# Substitutions in a minibinder against a Thalassobaculum toxin

The target, a Thalassobaculum toxin or one domain of it: MALYRVSRKAQSDIRDIGLHTQRQWGAGQRRKYLAGMEHRFRQLAENPDIAPERTEFNPPVRLARYEKHWVVYLVEPDGVFIVRVVHERMHLPDHLSDT

The starting binder, 79 residues long: MESKAERIRRFARAFRRAAREGREAAERVKDRFLDENPDLVEEFMFINSALGRLRRINPGGSFEADFDREVEEIIEAAQ

Here is the predicted structure of the unmutated complex.
């Protein structure tokens, strides 16, 4: 089974997304959105090369979309490392440079 | 049913134990937890991440204490 790991910052991102989703649309929508996100992480772990490296960052990262968010990740020998999960309307270079 | 914390602890212990037995055993524990606890998907993701990391960096020490400590941090953050 391909593995994913989630950085401390990405854990905070996911928690904030869950809280915001629950406040706006209720617990049912939170569960659905987060379950889909977890499924997306497994898909990335199984096929890490689905997105190309973006060399404008140091180290380079990969970006994959999930619904309203970008999943920022790195490839590892046995899976992926989820670095951040950021809203699609964020300016990615500015947001990632703050990490 | 137990409290959220008790459900997470029970899953984490079962998951850690099943991972030592093999991937198929760990998958069954995962599937059961997600089916029974759809409200705890993020906690599942974080526990899965902690186990993966600790297996990777276990250079001859036991990781069970470190894993259990991270599970408690995940529970605390879920408050």
């Amino acid at each position: 089974m391909a593995l994913y790991r989630v950085s401390r910052k990405a854990q905070s991102d996911i928690r904030d997304i869950g809280l915001h989703t629950q406040r706006q649309w209720g617990a049912g929508q939170r569960r659905k959105y987060l379950a889909g996100m977890e499924h997306r992480f497994r898909q990335l772990a199984e096929n890490p090369d689905i997105a190309p490296e973006r060399t404008e960052f140091n180290p380079p990262v990969r970006l994959a979309r999930y619904e309203k968010h970008w999943v920022v990740y790195l490839v590892e020998p046995d899976g992926v490392f989820i670095v951040r999960v950021v809203h699609e309307r964020m300016h990615l270079p500015d947001h990632l440079s703050d990490t | 049913m137990e409290s959220k914390a008790e459900r997470i602890r029970r899953f984490a212990r079962a998951f850690r134990r099943a991972a030592r037995e093999g991937r198929e055993a760990a998958e069954r524990v995962k599937d059961r937890f997600l089916d029974e606890n759809p409200d705890l998907v993020e906690e599942f993701m974080f526990i899965n991440s902690a186990l993966g990391r600790l297996r990777r960096i276990n250079p001859g020490g036991s990781f069970e204490a470190d894993f259990d400590r991270e599970v408690e941090e995940i529970i605390e953050a879920a408050q």

The site spans the target's N-terminus and first strand (M1 to V6), helical surfaces around Q11, I14 and R30 to R42, and the acidic E76 and D78. The binder's third helix makes most of the contacts, while its second meets the target's M1.

All structures and binding outcomes here are predicted from models, not measured. Each round alters the baseline, the best binder so far.

## Round 1: R to W at position 56

The binder's R56 forms salt bridges with the target's E76 and D78 but sits near its positive R5. Honestly, the mutant looks like a wash for predicted binding, and the baseline stays. W56 makes no steady contact, so relief from repulsion may offset the lost bridges.

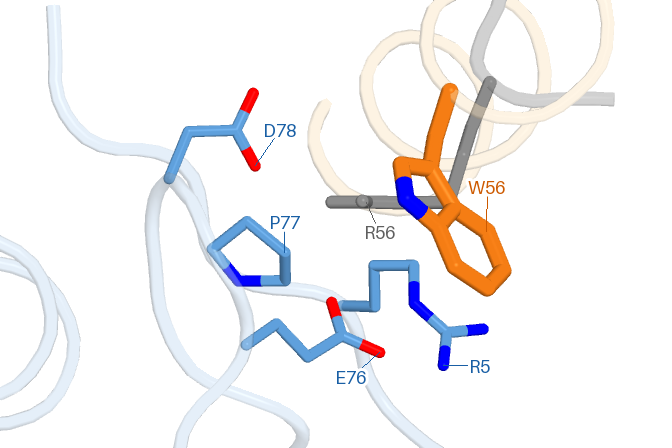
R to W at position 56 near the target's R5, E76 and D78, with the old side chain gray, the new one orange and target residues blue. Dashes in these pictures mark polar contacts in a single prediction; a bond that most other predictions lack is treated as absent in the text.

## Round 2: F to V at position 46

The binder's F46 rests against the target's Q11 and I14. The change helps predicted binding and is carried forward. V46 touches only Q11, but the binder's E42 now reaches the target's R15, and its R53 no longer sits near the target's R8. These shifts may explain the gain.

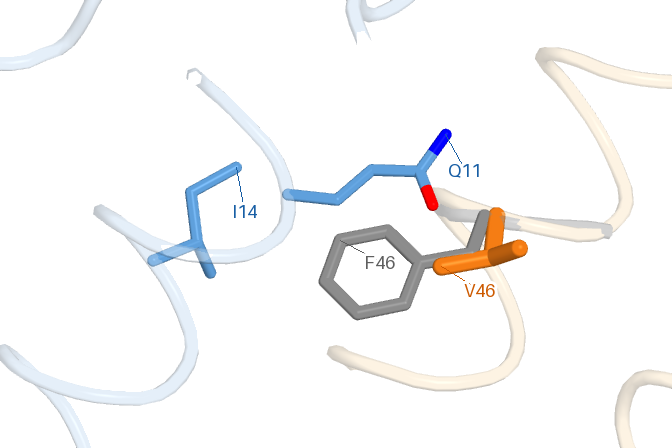
F to V at position 46, beside the target's Q11 and I14.

## Round 3: F to R at position 44

The binder's F44 leans on the target's E38. Introduced into the baseline, arginine produces a large predicted loss in binding and is dropped. The model finds no reliable pose, suggesting that an aromatic ring serves better here than an opposite charge.

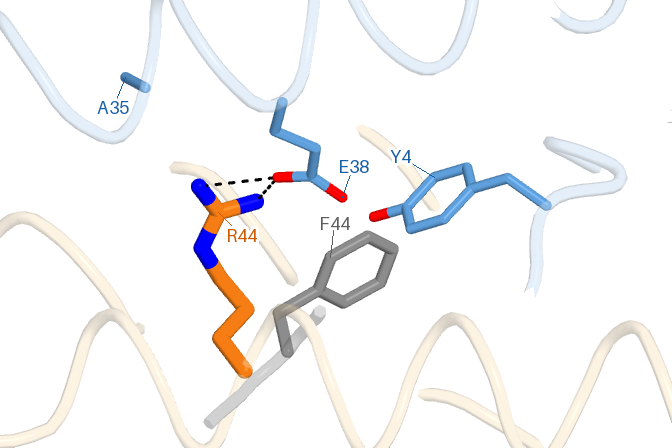
F to R at position 44, near the target's Y4, A35 and E38.

## Round 4: S to W at position 49

The binder's S49 touches the target's R5 and V6, hydrogen-bonding to the V6 backbone. This mutant looks like a long step backward in predicted binding and is discarded. Its placement is uncertain; tryptophan probably cannot fit where serine hugs the strand.

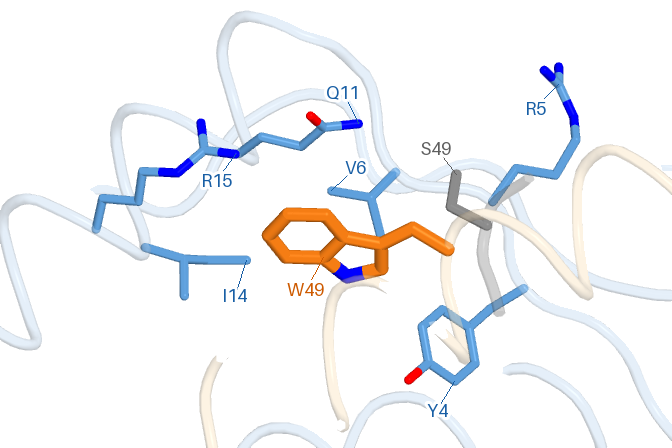
S to W at position 49, near the target's Y4, R5 and V6.

## Round 5: V to Y at position 41

The binder's V41 nestles among the target's L34, A35 and E38. The change hurts predicted binding, so valine stays. Y41 keeps the same partners, hinting that its extra bulk fits less comfortably.

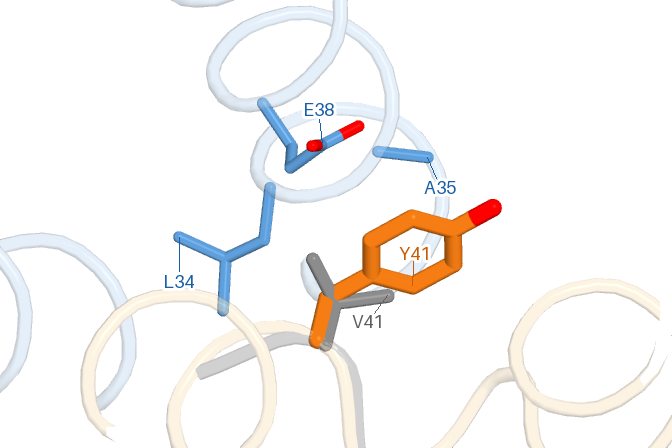
V to Y at position 41, against the target's L34, A35 and E38.

## Round 6: V to F at position 41

The same valine, against the target's L34, A35 and E38, now becomes phenylalanine. In the baseline, this produces a large predicted loss in binding and is rejected. No dependable pose emerges. Both rings may be too big, though why phenylalanine fares worse is unclear.

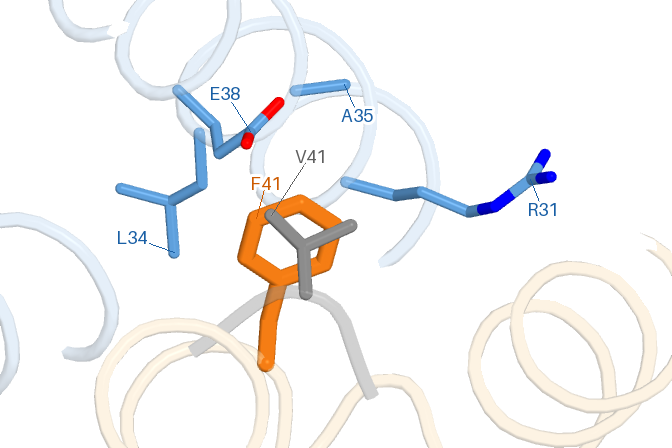
V to F at position 41, near the target's R31, L34, A35 and E38.

## Round 7: R to L at position 56

Here the binder's R56 touches the target's R5 and bridges to its E76. Honestly, the mutant looks like a wash in predicted affinity and is not kept. L56 touches only R5, again perhaps shedding attraction and repulsion together.

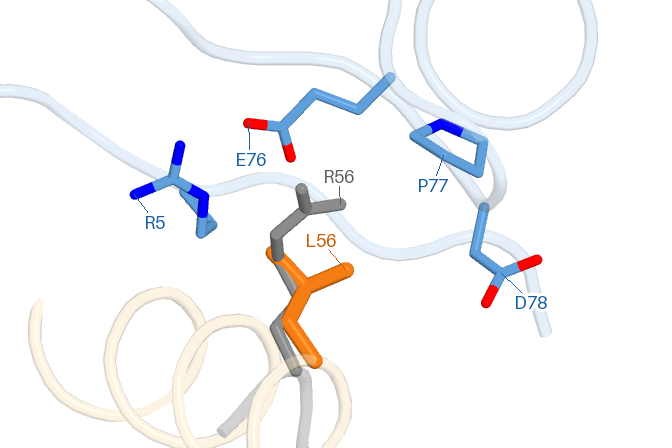
R to L at position 56, near the target's R5, E76 and D78.

## Round 8: E to D at position 27

The binder's E27 lies against the target's M1. The change helps predicted binding and joins the baseline. D27 only grazes M1, while the binder's P38 meets the target's R31. That contact also appears in rounds 5 and 7 without benefit, so the gain remains unexplained.

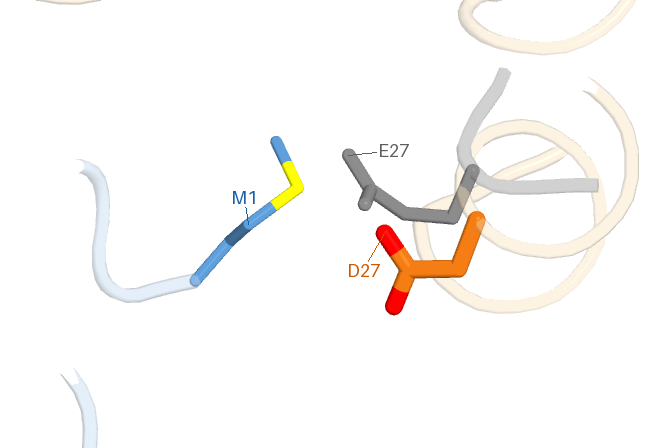
E to D at position 27, beside the target's M1.

## Round 9: E to R at position 42, M to F at 45, S to R at 49, R to H at 53

The binder's E42 bridges to the target's R15 and R30, and M45 sits among the target's Y4, I14, E38 and F41. S49 holds the target's strand, and R53 brushes its R5. Together, the substitutions produce a large predicted loss in binding and are dropped. No trustworthy pose remains. Charge reversal and crowding are plausible causes, but cannot be separated.

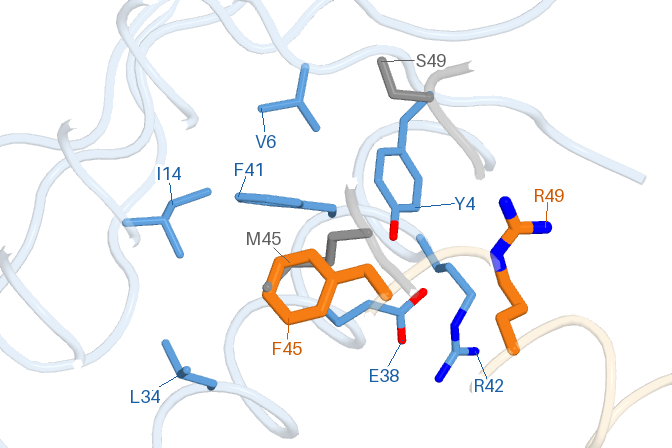
M to F at position 45 and S to R at 49, near the target's Y4, V6, I14 and F41.

## Round 10: K to N at position 30, F to R at 44, M to Q at 45, S to H at 49

The binder's K30 grazes the target's L3, while F44, M45 and S49 cover the target's E38, F41 and first strand. This mutant looks like a major step backward in predicted binding and is set aside. The model cannot place it reliably. Arginine at 44 is very costly alone and could suffice to explain this.

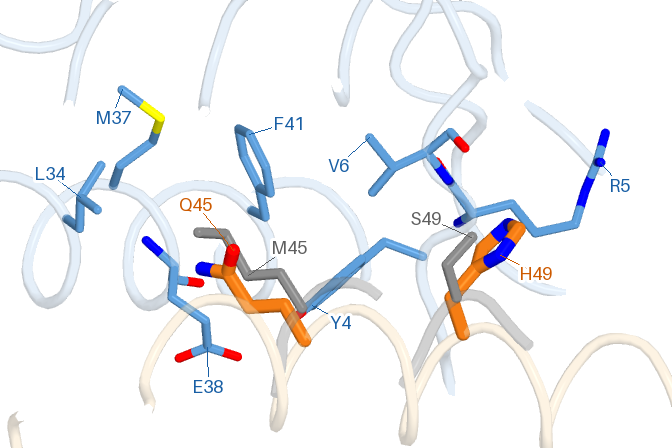
M to Q at position 45 and S to H at 49, overlaid on the earlier pose near the target's Y4, V6 and F41.

## Round 11: M to E at position 45, N to L at 48, S to T at 49, L to E at 51

The binder's M45 and N48 both touch the target's Y4, N48 with a hydrogen bond. S49 bonds to the target's V6, and L51 has no steady partner. The change badly hurts predicted binding, so the baseline stands. No convincing pose forms; burying a negative charge near the target's E38 is one possible cause.

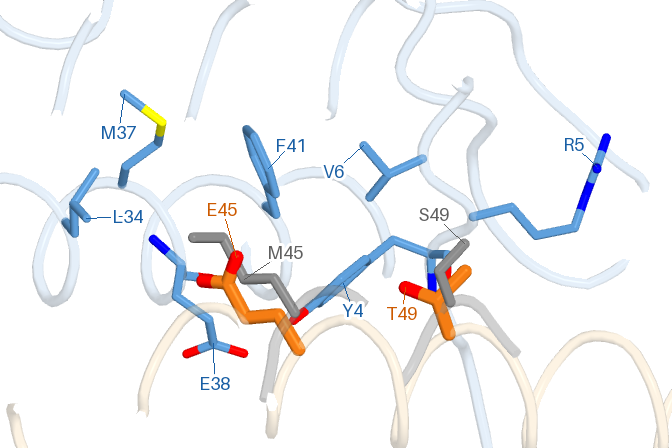
M to E at position 45 and S to T at 49, overlaid on the earlier pose near the target's Y4, V6 and E38.

## Round 12: F to Y at position 44, V to F at 46, G to T at 52, D to E at 68

The binder's F44 touches the target's E38, and V46 its Q11. G52 skims the target's L3 and R5, while D68 has no steady contact. Introduced into the baseline, the set produces a large predicted gain in binding, and all four carry forward.

Y44 stays on the target's E38, the restored F46 spans its Q11, I14 and R15, and T52 settles against its L3, Y4 and R5. E68 still lacks a partner. Fuller packing probably helps, but this round cannot apportion credit.

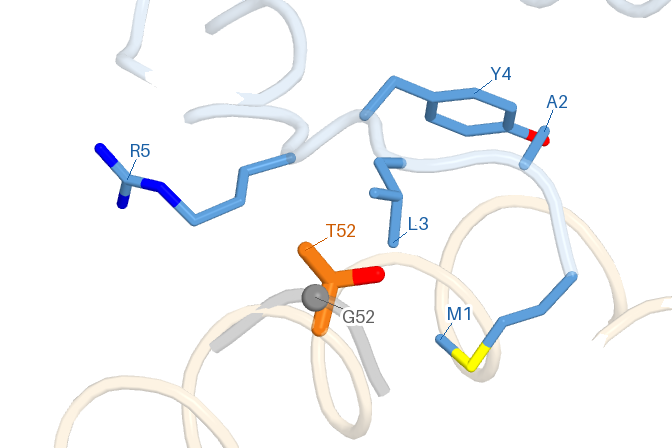
G to T at position 52, beside the target's M1 through R5.

## Round 13: K to Y at position 30

The binder's K30 now lies near the target's like-charged R42. Honestly, the mutant looks like a big step backward in predicted binding, and lysine stays. Y30 reaches the target's E38, but the binder's D27 loses a hydrogen bond to the target's M1 backbone, and its D39 leaves the target's R31. The ring may disturb the surrounding fit.

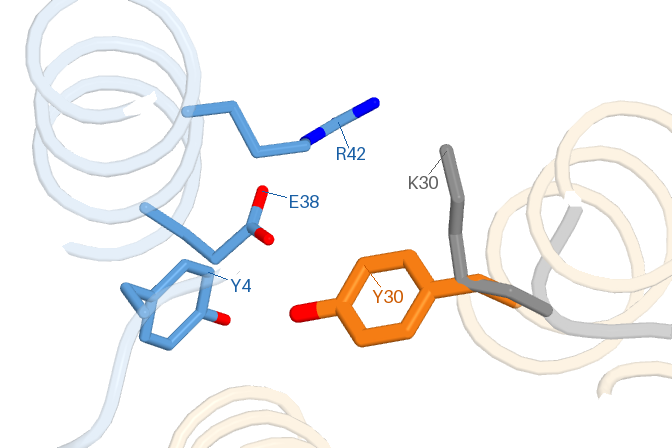
K to Y at position 30, near the target's Y4, E38 and R42.

## Round 14: T to G at position 52

The binder's T52 covers the target's L3, Y4 and R5. The change sharply hurts predicted binding, so threonine remains. G52 has no steady partner, and the binder's F15 and D27 lose contacts with the target's M1. This reversal isolates T52 as important, probably because it fills space against the strand; glycine also tends to loosen helices.

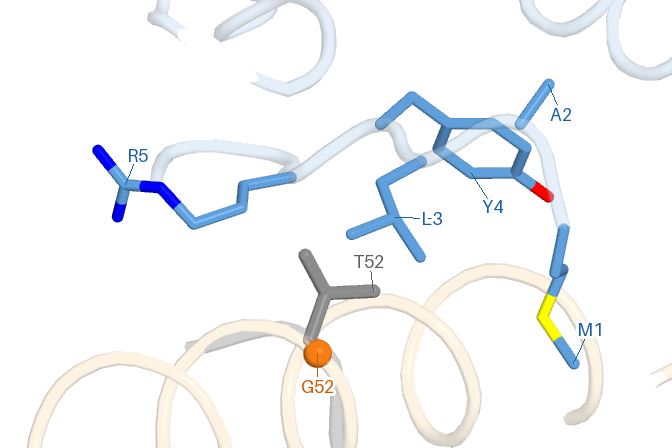
T to G at position 52, beside the target's M1 through R5.

## Round 15: R to V at position 56

The binder's R56 bridges to the target's E76 and D78, close to its R5. Introduced into this baseline, valine produces a predicted loss in binding and is dropped. V56 makes no steady contact. Lost bridges alone cannot explain this, given rounds 1 and 7; the changed baseline or valine's poor helix preference may matter.

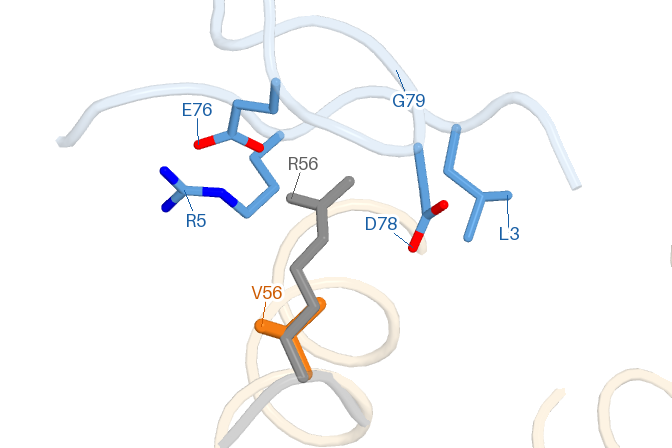
R to V at position 56, near the target's R5, E76 and D78.

## Round 16: E to D at position 73

The binder's E73 only brushes the target's R8. The mutant looks like a wash for predicted binding, leaving the baseline unchanged. D73 keeps the charge and the glancing contact, which probably contributes little.

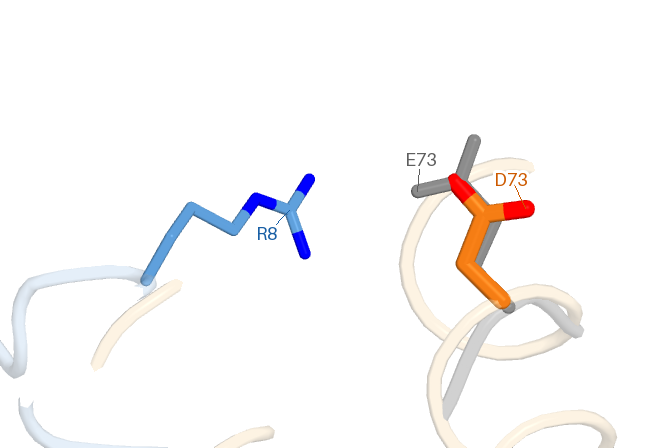
E to D at position 73, near the target's R8.

## Round 17: R to K at position 23, D to P at 39, V to I at 41, M to K at 45

The binder's R23 touches the target's M1 and shares a backbone hydrogen bond with it. D39 meets the target's R31, V41 its L34, A35 and E38, and M45 its Y4, E38 and F41. The change greatly hurts predicted binding and is discarded. No reliable pose emerges. Lysine among aromatic residues is one suspect, but nothing isolates it.

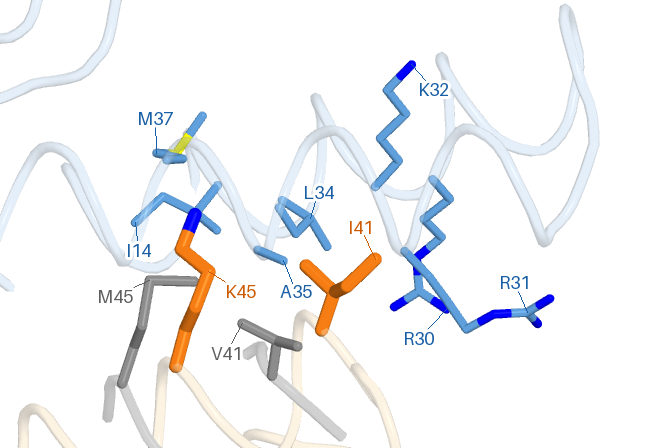
M to K at position 45 and V to I at 41, overlaid on the earlier pose near the target's I14, L34 and A35.

## The resulting binder

The best design comes from round 12: MESKAERIRRFARAFRRAAREGREAADRVKDRFLDENPDLVEEYMFINSALTRLRRINPGGSFEADFEREVEEIIEAAQ

It differs from the start by E to D at position 27, F to Y at 44, G to T at 52 and D to E at 68. It has a confidently modelled interface and is predicted to bind far better than the start.

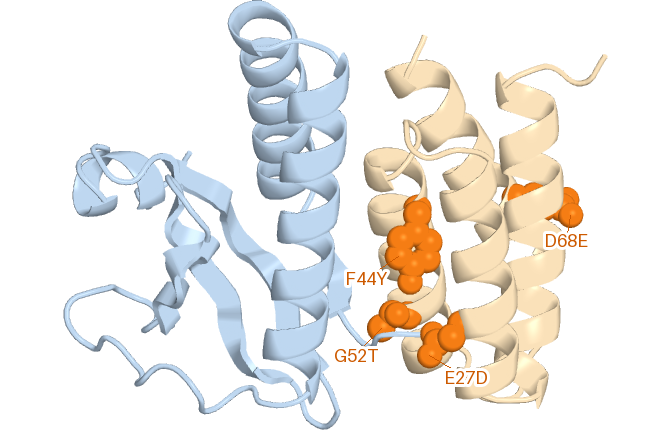
The final complex, with the target pale blue, the binder pale orange and side chains that differ from the start as orange spheres.

## What this target wants

The predictions favor a third helix fitted closely to the target: compact valine at binder position 41, an aromatic ring at 44, small, hydrogen-bonding serine at 49, and threonine at 52 against the strand. Glutamate at 42 pairs with the target's R30, and methionine at 45 suits its Y4 and F41, though neither is tested alone. The preference at 46 may depend on its neighbours. Nearby, the models favor aspartate at 27, beside the target's M1, and lysine over tyrosine at 30.

The substitutions to avoid, by these predictions, are rings at 41, arginine at 44, tryptophan at 49, glycine at 52 and valine at the otherwise tolerant position 56.